Researcher: The target is acyl carrier protein from Mesangiospermae.

Target sequence: MSSTFASSPLPMTLQCTSSMRNKSTTLYLHNNLSAKAQPETLEVVQEIIAKQLSLEQSAVIPQTKFSDLGADSLDTVEIMMALEEKFGVSIGEGGAEGISTVQDAADLIEKVKASSAS

Starting minibinder sequence: SWERRAERRFLREVRRLERRIDRWERRVERRLRRKARRNPGEAPALRARFEAIVARARDFFRRVYRNPGSPGAREEFRDLRAQFRDVLREIYQ

In silico complex, binder last:
């Protein structure tokens, strides 16, 4: 026998106050936050990271973690300093907390550029 | 020779830090001038702290270049790097 749970999603208000409250909304927010950097931005970020770590640019792949490139916490701080200077933005200490890959750094720079322009 | 290869690698990292300090001094000076306009009391202390770490690093370089195998050199290098990391984070926040 089918059809049981045929009650529609009419009780949207209940969803806002209970176990389902924020999960669907969070999904949309996550998609917006994962917007990717422009190719030009990514290219410049890769160049700066390679220069700072004395690596060949071909070794700095967007998905690579800074730790896998041999960067420690001091190297990461210096990379962020160089990126701020290059792009004329202010990242701040808190803005770099979630950065682990080269792509993450490029995405952050693009996000901060957009926010500064507004 | 195994130990000599590791020592050469260590010395390359020491020389790399020495070269990086010159770049940091210029960047830090610009940043501290901006910070002094907003928070006049913090900038002198941060400048003094950064300069003290630089002076300690310069003394360390002289000692290590004279005796690369000195005991505790790698630990002191790691501590210096951590001190630079901490002060640079604070200057740039």
């Amino acid at each position: 026998m089918s059809s049981t749970f045929a009650s529609s999603p009419l009780p949207m208000t209940l969803q806002c106050t209970s176990s389902m409250r924020n999960k669907s909304t969070t999904l949309y927010l996550h998609n917006n936050l994962s917007a990717k950097a422009q190719p030009e931005t990514l290219e410049v970020v890769q160049e700066i990271i390679a220069k700072q770590l004395s690596l060949e640019q071909s070794a700095v792949i967007p998905q690579t973690k800074f730790s896998d490139l041999g960067a420690d916490s001091l190297d990461t701080v210096e990379i962020m300093m160089a990126l701020e200077e290059k792009f004329g933005v202010s990242i701040g200490e808190g803005g770099a907390e979630g950065i682990s890959t080269v792509q993450d750094a490029a995405d952050l720079i693009e996000k901060v550029k957009a926010s500064s322009a507004s | 020779s195994w130990e000599r290869r590791a020592e050469r690698r260590f010395l390359r990292e020491v020389r790399r830090l020495e070269r990086r300090i010159d770049r940091w001094e210029r960047r830090v000076e610009r940043r501290l001038r901006r910070k002094a306009r907003r928070n006049p009391g913090e900038a002198p202390a941060l400048r003094a702290r950064f300069e003290a770490i630089v002076a300690r690093a310069r003394d360390f370089f002289r000692r290590v270049y004279r005796n690369p195998g000195s005991p505790g050199a790698r630990e002191e290098f790691r501590d210096l790097r951590a001190q630079f990391r901490d002060v640079l984070r604070e200057i740039y926040q």

Modeller: All the structures and binding outcomes here are computational predictions, and none has been measured.

Researcher: What does R27Y do in the binder's first helix?

Modeller: It scores below the starting design, which remains the template. Binder Arg27 lies against the target's Met81 and Ala82 and forms a salt bridge with its Glu85. Tyrosine keeps only the Met81 contact, and binder Arg85 also loses its hydrogen bond to target Ser73. The ring seems to replace some of arginine's packing, but it cannot supply the charge.

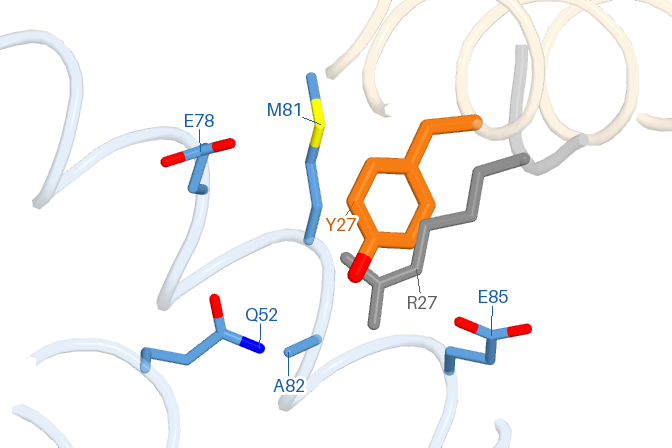
R27Y is shown with the old side chain in gray, the new one in orange, and target Gln52, Glu78, Met81, Ala82 and Glu85 in blue. Throughout, dashed lines are the polar contacts of just the one model drawn; the text counts only contacts that most of the models share.

Researcher: And R27G, at the same position?

Modeller: That variant scores far below the template. With no side chain, glycine makes no lasting contact with the target. It gives up even the packing against target Met81 that tyrosine retains, and it may also loosen the helix, which could explain the larger drop.

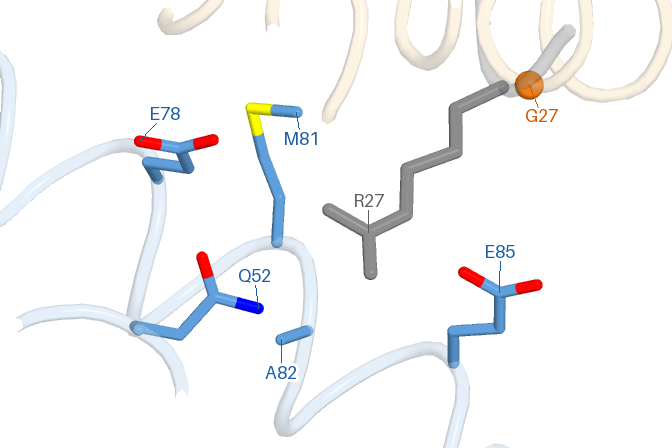
R27G is shown with target Gln52, Glu78, Met81, Ala82 and Glu85.

Researcher: How does R81K fare in the third helix?

Modeller: It scores above the template and takes its place. Binder Arg81 pairs with the target's Asp72 and Asp75 and rests against its Leu74. Lysine keeps Asp72 and Leu74 but lets go of Asp75, while binder Arg20 gains contact with Leu74. A smaller cation may leave its neighbours more room, though the contacts do not clearly explain the gain.

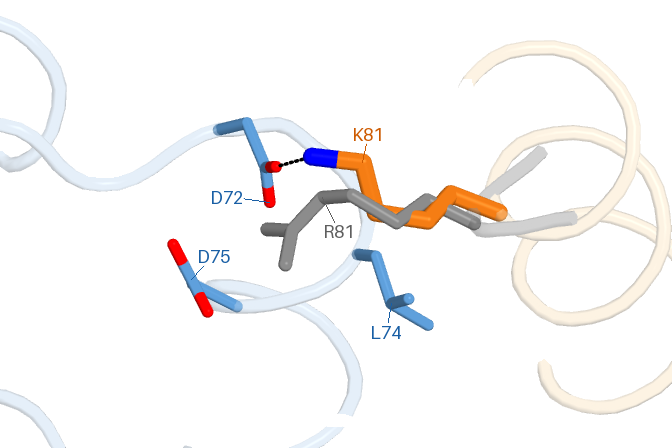
R81K appears beside target Asp72, Leu74 and Asp75.

Researcher: Building on that, what about K81M/Q93H?

Modeller: The pair scores far below the template. The new methionine still touches target Leu74 but cannot form the salt bridge to Asp72. At the binder's tail, histidine trades a faint contact with target Gly92 and Glu93 for an equally faint one with Ser90. The binder also shifts, separating its Arg16 from target Asp75 and losing the packing of its Arg20 and Trp24 against target Glu78 and Met81, respectively. The missing charge is a plausible cause, but this variant cannot separate the two mutations.

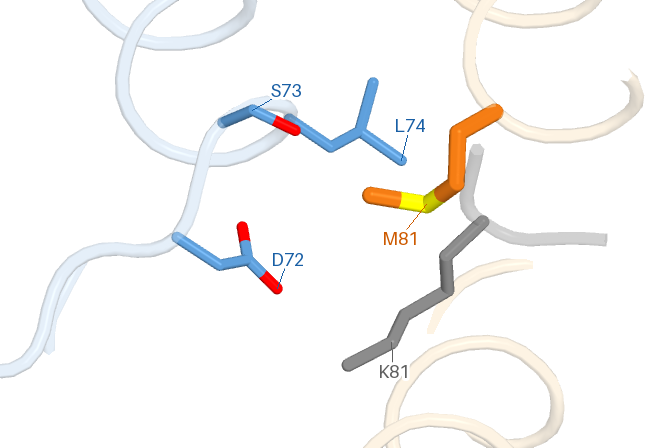
K81M is drawn with target Asp72, Ser73 and Leu74.

Researcher: What happens with R85P?

Modeller: It scores far below the template. Binder Arg85 lies along the target's Ser73 and Leu74 and hydrogen-bonds to the serine. Proline reaches only Leu74, and binder Arg20 stops packing against target Glu78. Proline also lacks the backbone NH needed for helical hydrogen bonding, so it probably strains the third helix.

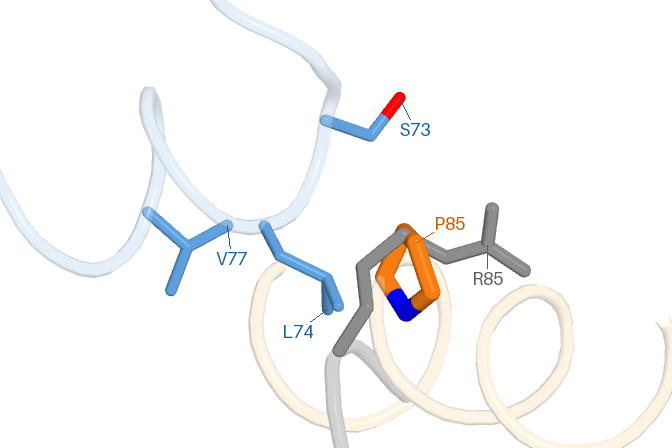
R85P is shown with target Ser73, Leu74 and Val77.

Researcher: What about W24N/Y92H, which changes both the first and third helices?

Modeller: This variant scores above the template, and both mutations carry forward. Binder Asn24 keeps tryptophan's hydrogen bond and packing with target Glu78 while giving up Leu74 and Met81. Binder His92 sits against target Met81 and Glu84, as tyrosine does, and adds a hydrogen bond to Glu84 and contact with target Gly92.

Elsewhere, binder Arg31 settles against target Met81 and bonds to its backbone, binder Arg20 pairs with target Asp72, and binder Arg23 loses its bridge to target Glu78. Smaller polar side chains may let the helices fit this acidic surface better, but neither mutation can be credited alone.

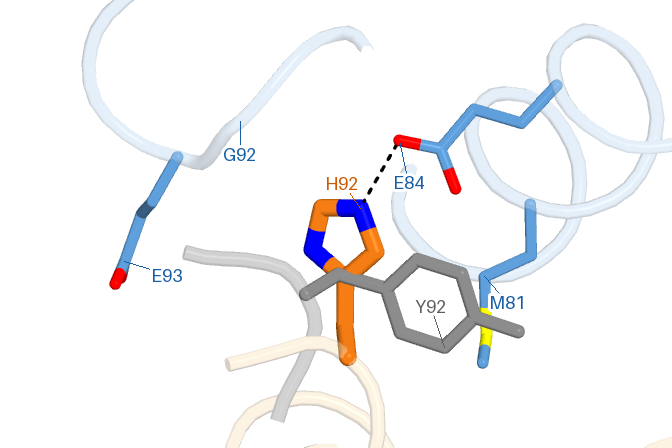
Y92H appears with target Met81, Glu84, Gly92 and Glu93.

Researcher: And if that asparagine changes again, with N24E?

Modeller: The result scores far below the template. The hydrogen bond to target Glu78 gives way to a negative charge close to that same carboxylate, so repulsion is the likely cause. Binder Arg23 regains its bridge to Glu78, but binder Arg27 loses its packing with target Met81, and binder Arg31 loses its bonds to the Met81 backbone and target Glu84.

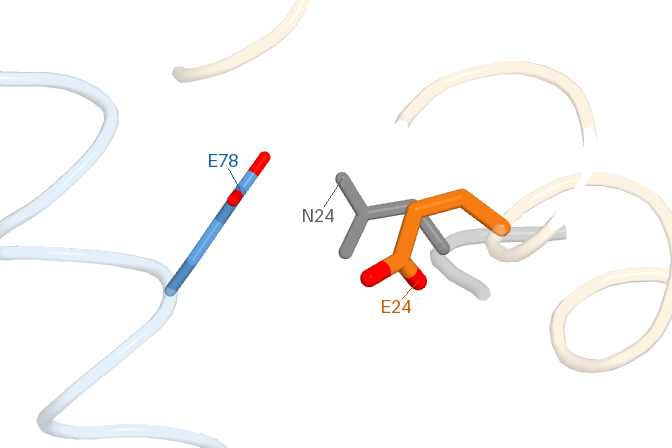
N24E is drawn beside target Glu78.

Researcher: How does R31Y compare, further along the first helix?

Modeller: It scores about level with the template, so Arg31 stays. That arginine forms salt bridges with target Glu84 and Glu85, touches Met81 and bonds to its backbone. Tyrosine keeps the Met81 packing and hydrogen-bonds to Glu84, while binder Arg30 loses its bridge to Glu85. A neutral hydrogen-bond donor with some bulk appears to be enough here.

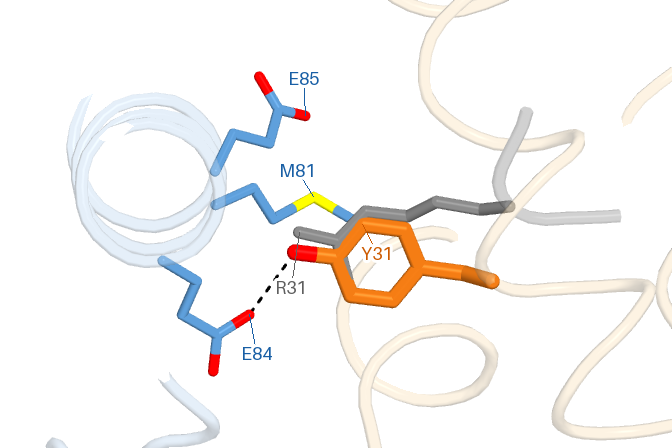
R31Y is shown with target Met81, Glu84 and Glu85.

Researcher: What does K81L do?

Modeller: Leucine scores below the template. It preserves the contact with target Leu74 but loses the salt bridge to Asp72, and added packing between binder Leu88 and Leu74 does not compensate. As a single mutation, it gives clearer support than K81M/Q93H to the inference that this position benefits from a positive charge.

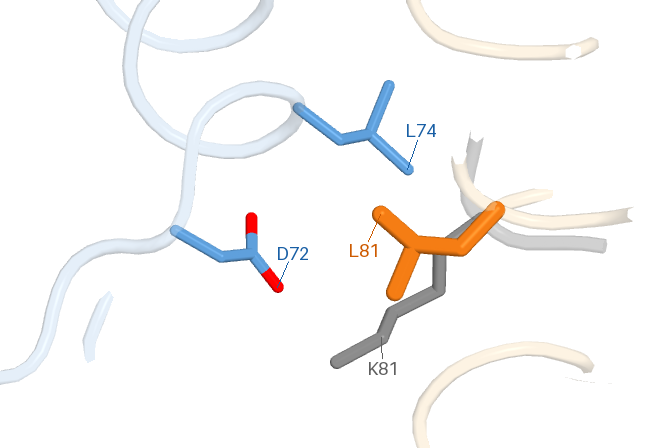
K81L appears with target Asp72 and Leu74.

Researcher: What about R16N, in the first helix?

Modeller: It scores about the same as the template and is not kept. Binder Arg16 bonds to the backbone of target Gln52 and pairs with Asp75, whereas asparagine hydrogen-bonds to target Ser54. Binder Arg20 also loses its contacts with target Asp72 and Leu74. The new bond may offset some of this, but the contacts do not fully account for the tie.

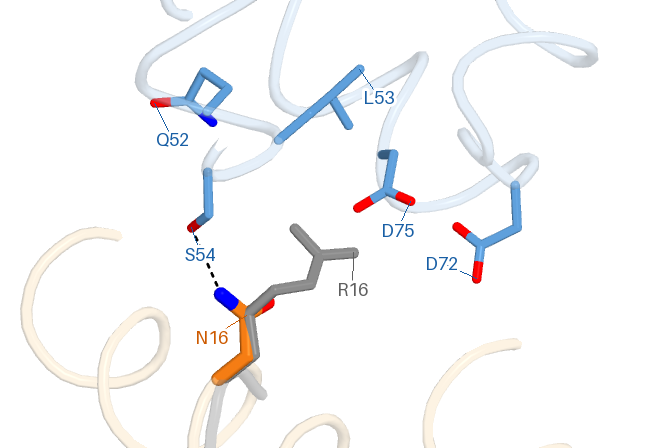
R16N is drawn among target Gln52, Leu53, Ser54, Asp72 and Asp75.

Researcher: How does R85K come out?

Modeller: This one scores below the template. Lysine keeps the charge and still lies against target Ser73 and Leu74, but the hydrogen bond to Ser73 disappears. Proline loses that bond too, which suggests that the reach and bonding geometry of arginine's guanidinium group matter here beyond charge alone.

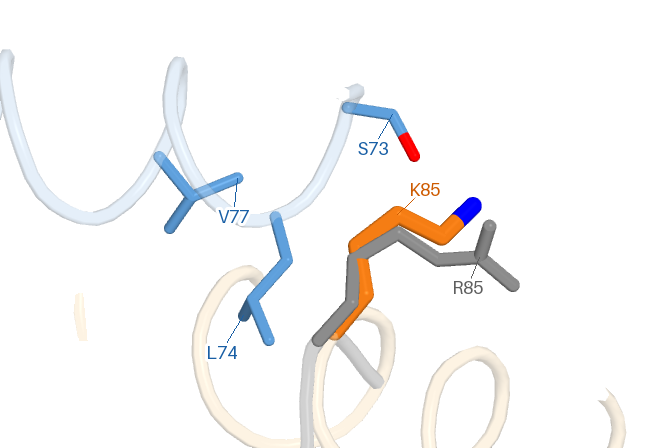
R85K is shown beside target Ser73, Leu74 and Val77.

Researcher: And L88Y, a turn further along the third helix?

Modeller: Tyrosine scores below the template. Binder Leu88 only grazes target Leu74, Val77, Glu78 and Met81, and the larger ring presses against them all. However, the salt bridges from binder Arg20 to target Asp72 and from binder Arg31 to target Glu85 are lost. Extra bulk in the middle of the interface may disturb the pairings on either side.

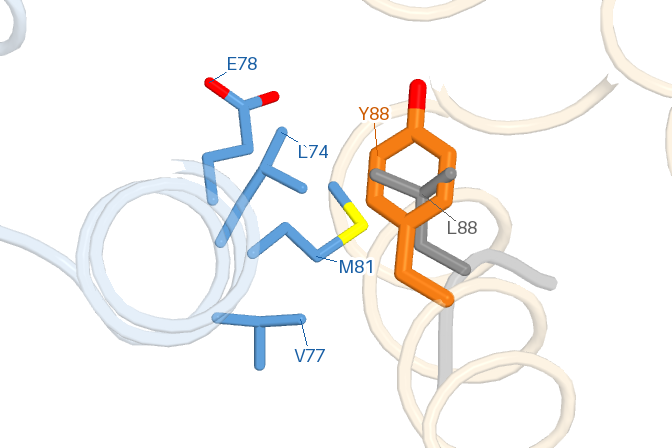
L88Y appears with target Leu74, Val77, Glu78 and Met81.

Researcher: What is the effect of R27E?

Modeller: The variant scores far below the template. Binder Arg27 now rests against target Met81 and Glu85 and pairs with the latter, whereas glutamate puts a like charge beside Glu85. Binder Asn24 loses its packing with target Glu78, although binder Arg89 gains contact with target Glu93. Attraction probably turns to repulsion, and together with tyrosine and glycine, this points to a need for positive charge here.

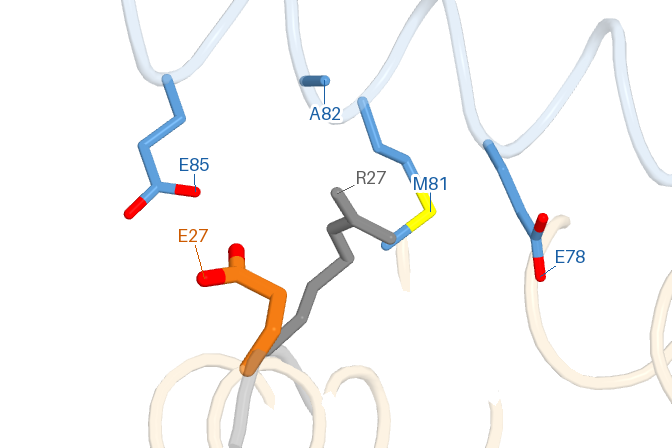
R27E is drawn with target Glu78, Met81, Ala82 and Glu85.

Researcher: What about R23T, also in the first helix?

Modeller: Threonine scores above the template, and this variant becomes the new one. By now binder Arg23 only brushes target Gln52, and threonine makes no persistent contact. Binder Arg20 loses its contacts with target Asp72 and Leu74, and binder Asn24 its packing with Glu78, so the contacts do not explain the gain. Less repulsion among the helix's crowded arginines is one possibility.

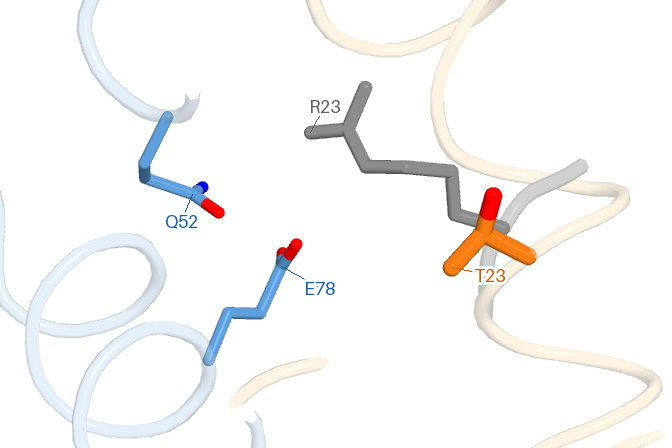
R23T is shown with target Gln52 and Glu78.

Researcher: How does R30D do on that template?

Modeller: It scores roughly even, and the template is unchanged. Binder Arg30, in the first helix, only just reaches target Glu85, and aspartate has no stable contact with the target. Charge reversal is presumably tolerated because this position lies at the rim of the interface, unlike binder position 27.

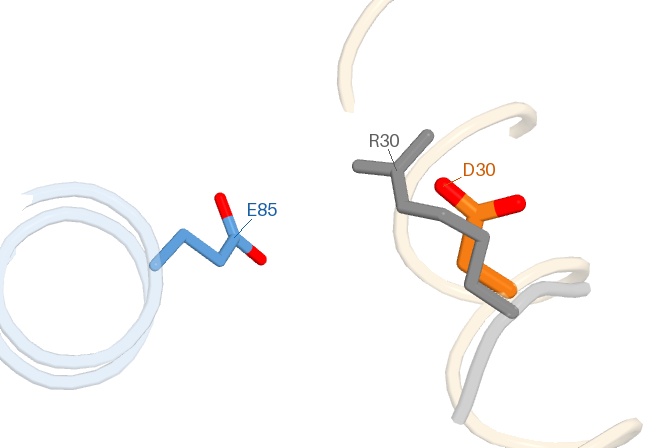
R30D appears with target Glu85.

Researcher: And F84M, in the third helix?

Modeller: It scores on a par with the template, so Phe84 stays. Both phenylalanine and methionine lean against target Leu74, suggesting that this hydrophobic contact does not require an aromatic ring.

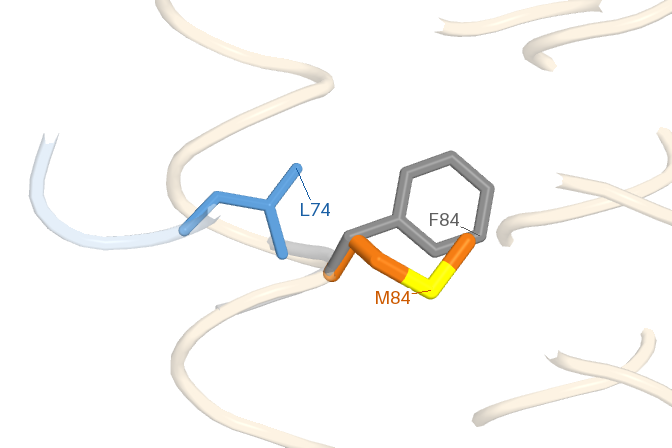
F84M is drawn beside target Leu74.

Researcher: Which design is best overall?

Modeller: The one carrying R23T/W24N/R81K/Y92H. It scores far above the starting design, and its interface is predicted with confidence.

Final sequence: SWERRAERRFLREVRRLERRIDTNERRVERRLRRKARRNPGEAPALRARFEAIVARARDFFRRVYRNPGSPGAREEFRDLKAQFRDVLREIHQ

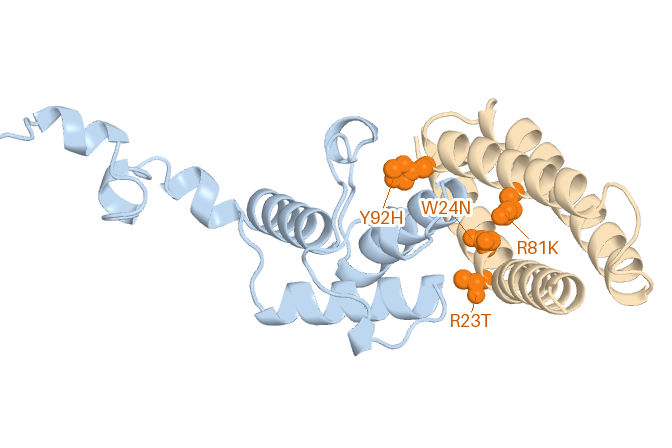
The whole final complex is shown with the target in pale blue, the binder in pale orange and the side chains that differ from the start as orange spheres.

Researcher: So what does this target want from a binder?

Modeller: The predictions favor positive charges and hydrogen-bond donors facing the target's acidic residues, around moderate packing against its Leu74, Val77 and Met81. On the binder's first helix, position 27 prefers arginine, which spans target Met81 and Glu85, and position 24 suits a neutral donor to target Glu78. Binder Arg20 pairs with target Asp75 and Glu78, though no variant tests it. The arginines at binder positions 16 and 31 also form salt bridges, but asparagine and tyrosine, respectively, do about as well.

On the third helix, the predictions favor lysine at 81 for target Asp72, arginine at 85 for target Ser73, a hydrophobic side chain at 84 for target Leu74, and leucine over tyrosine at 88. Binder His92, favored in combination with Asn24, touches target Met81 and bonds to Glu84 and the Ile91 backbone.

The changes to avoid in the binder, by these predictions, are acidic side chains at 24 or 27, loss of positive charge at 27 or 81, extra bulk at 88, and glycine or proline in place of the interface arginines at 27 and 85, respectively.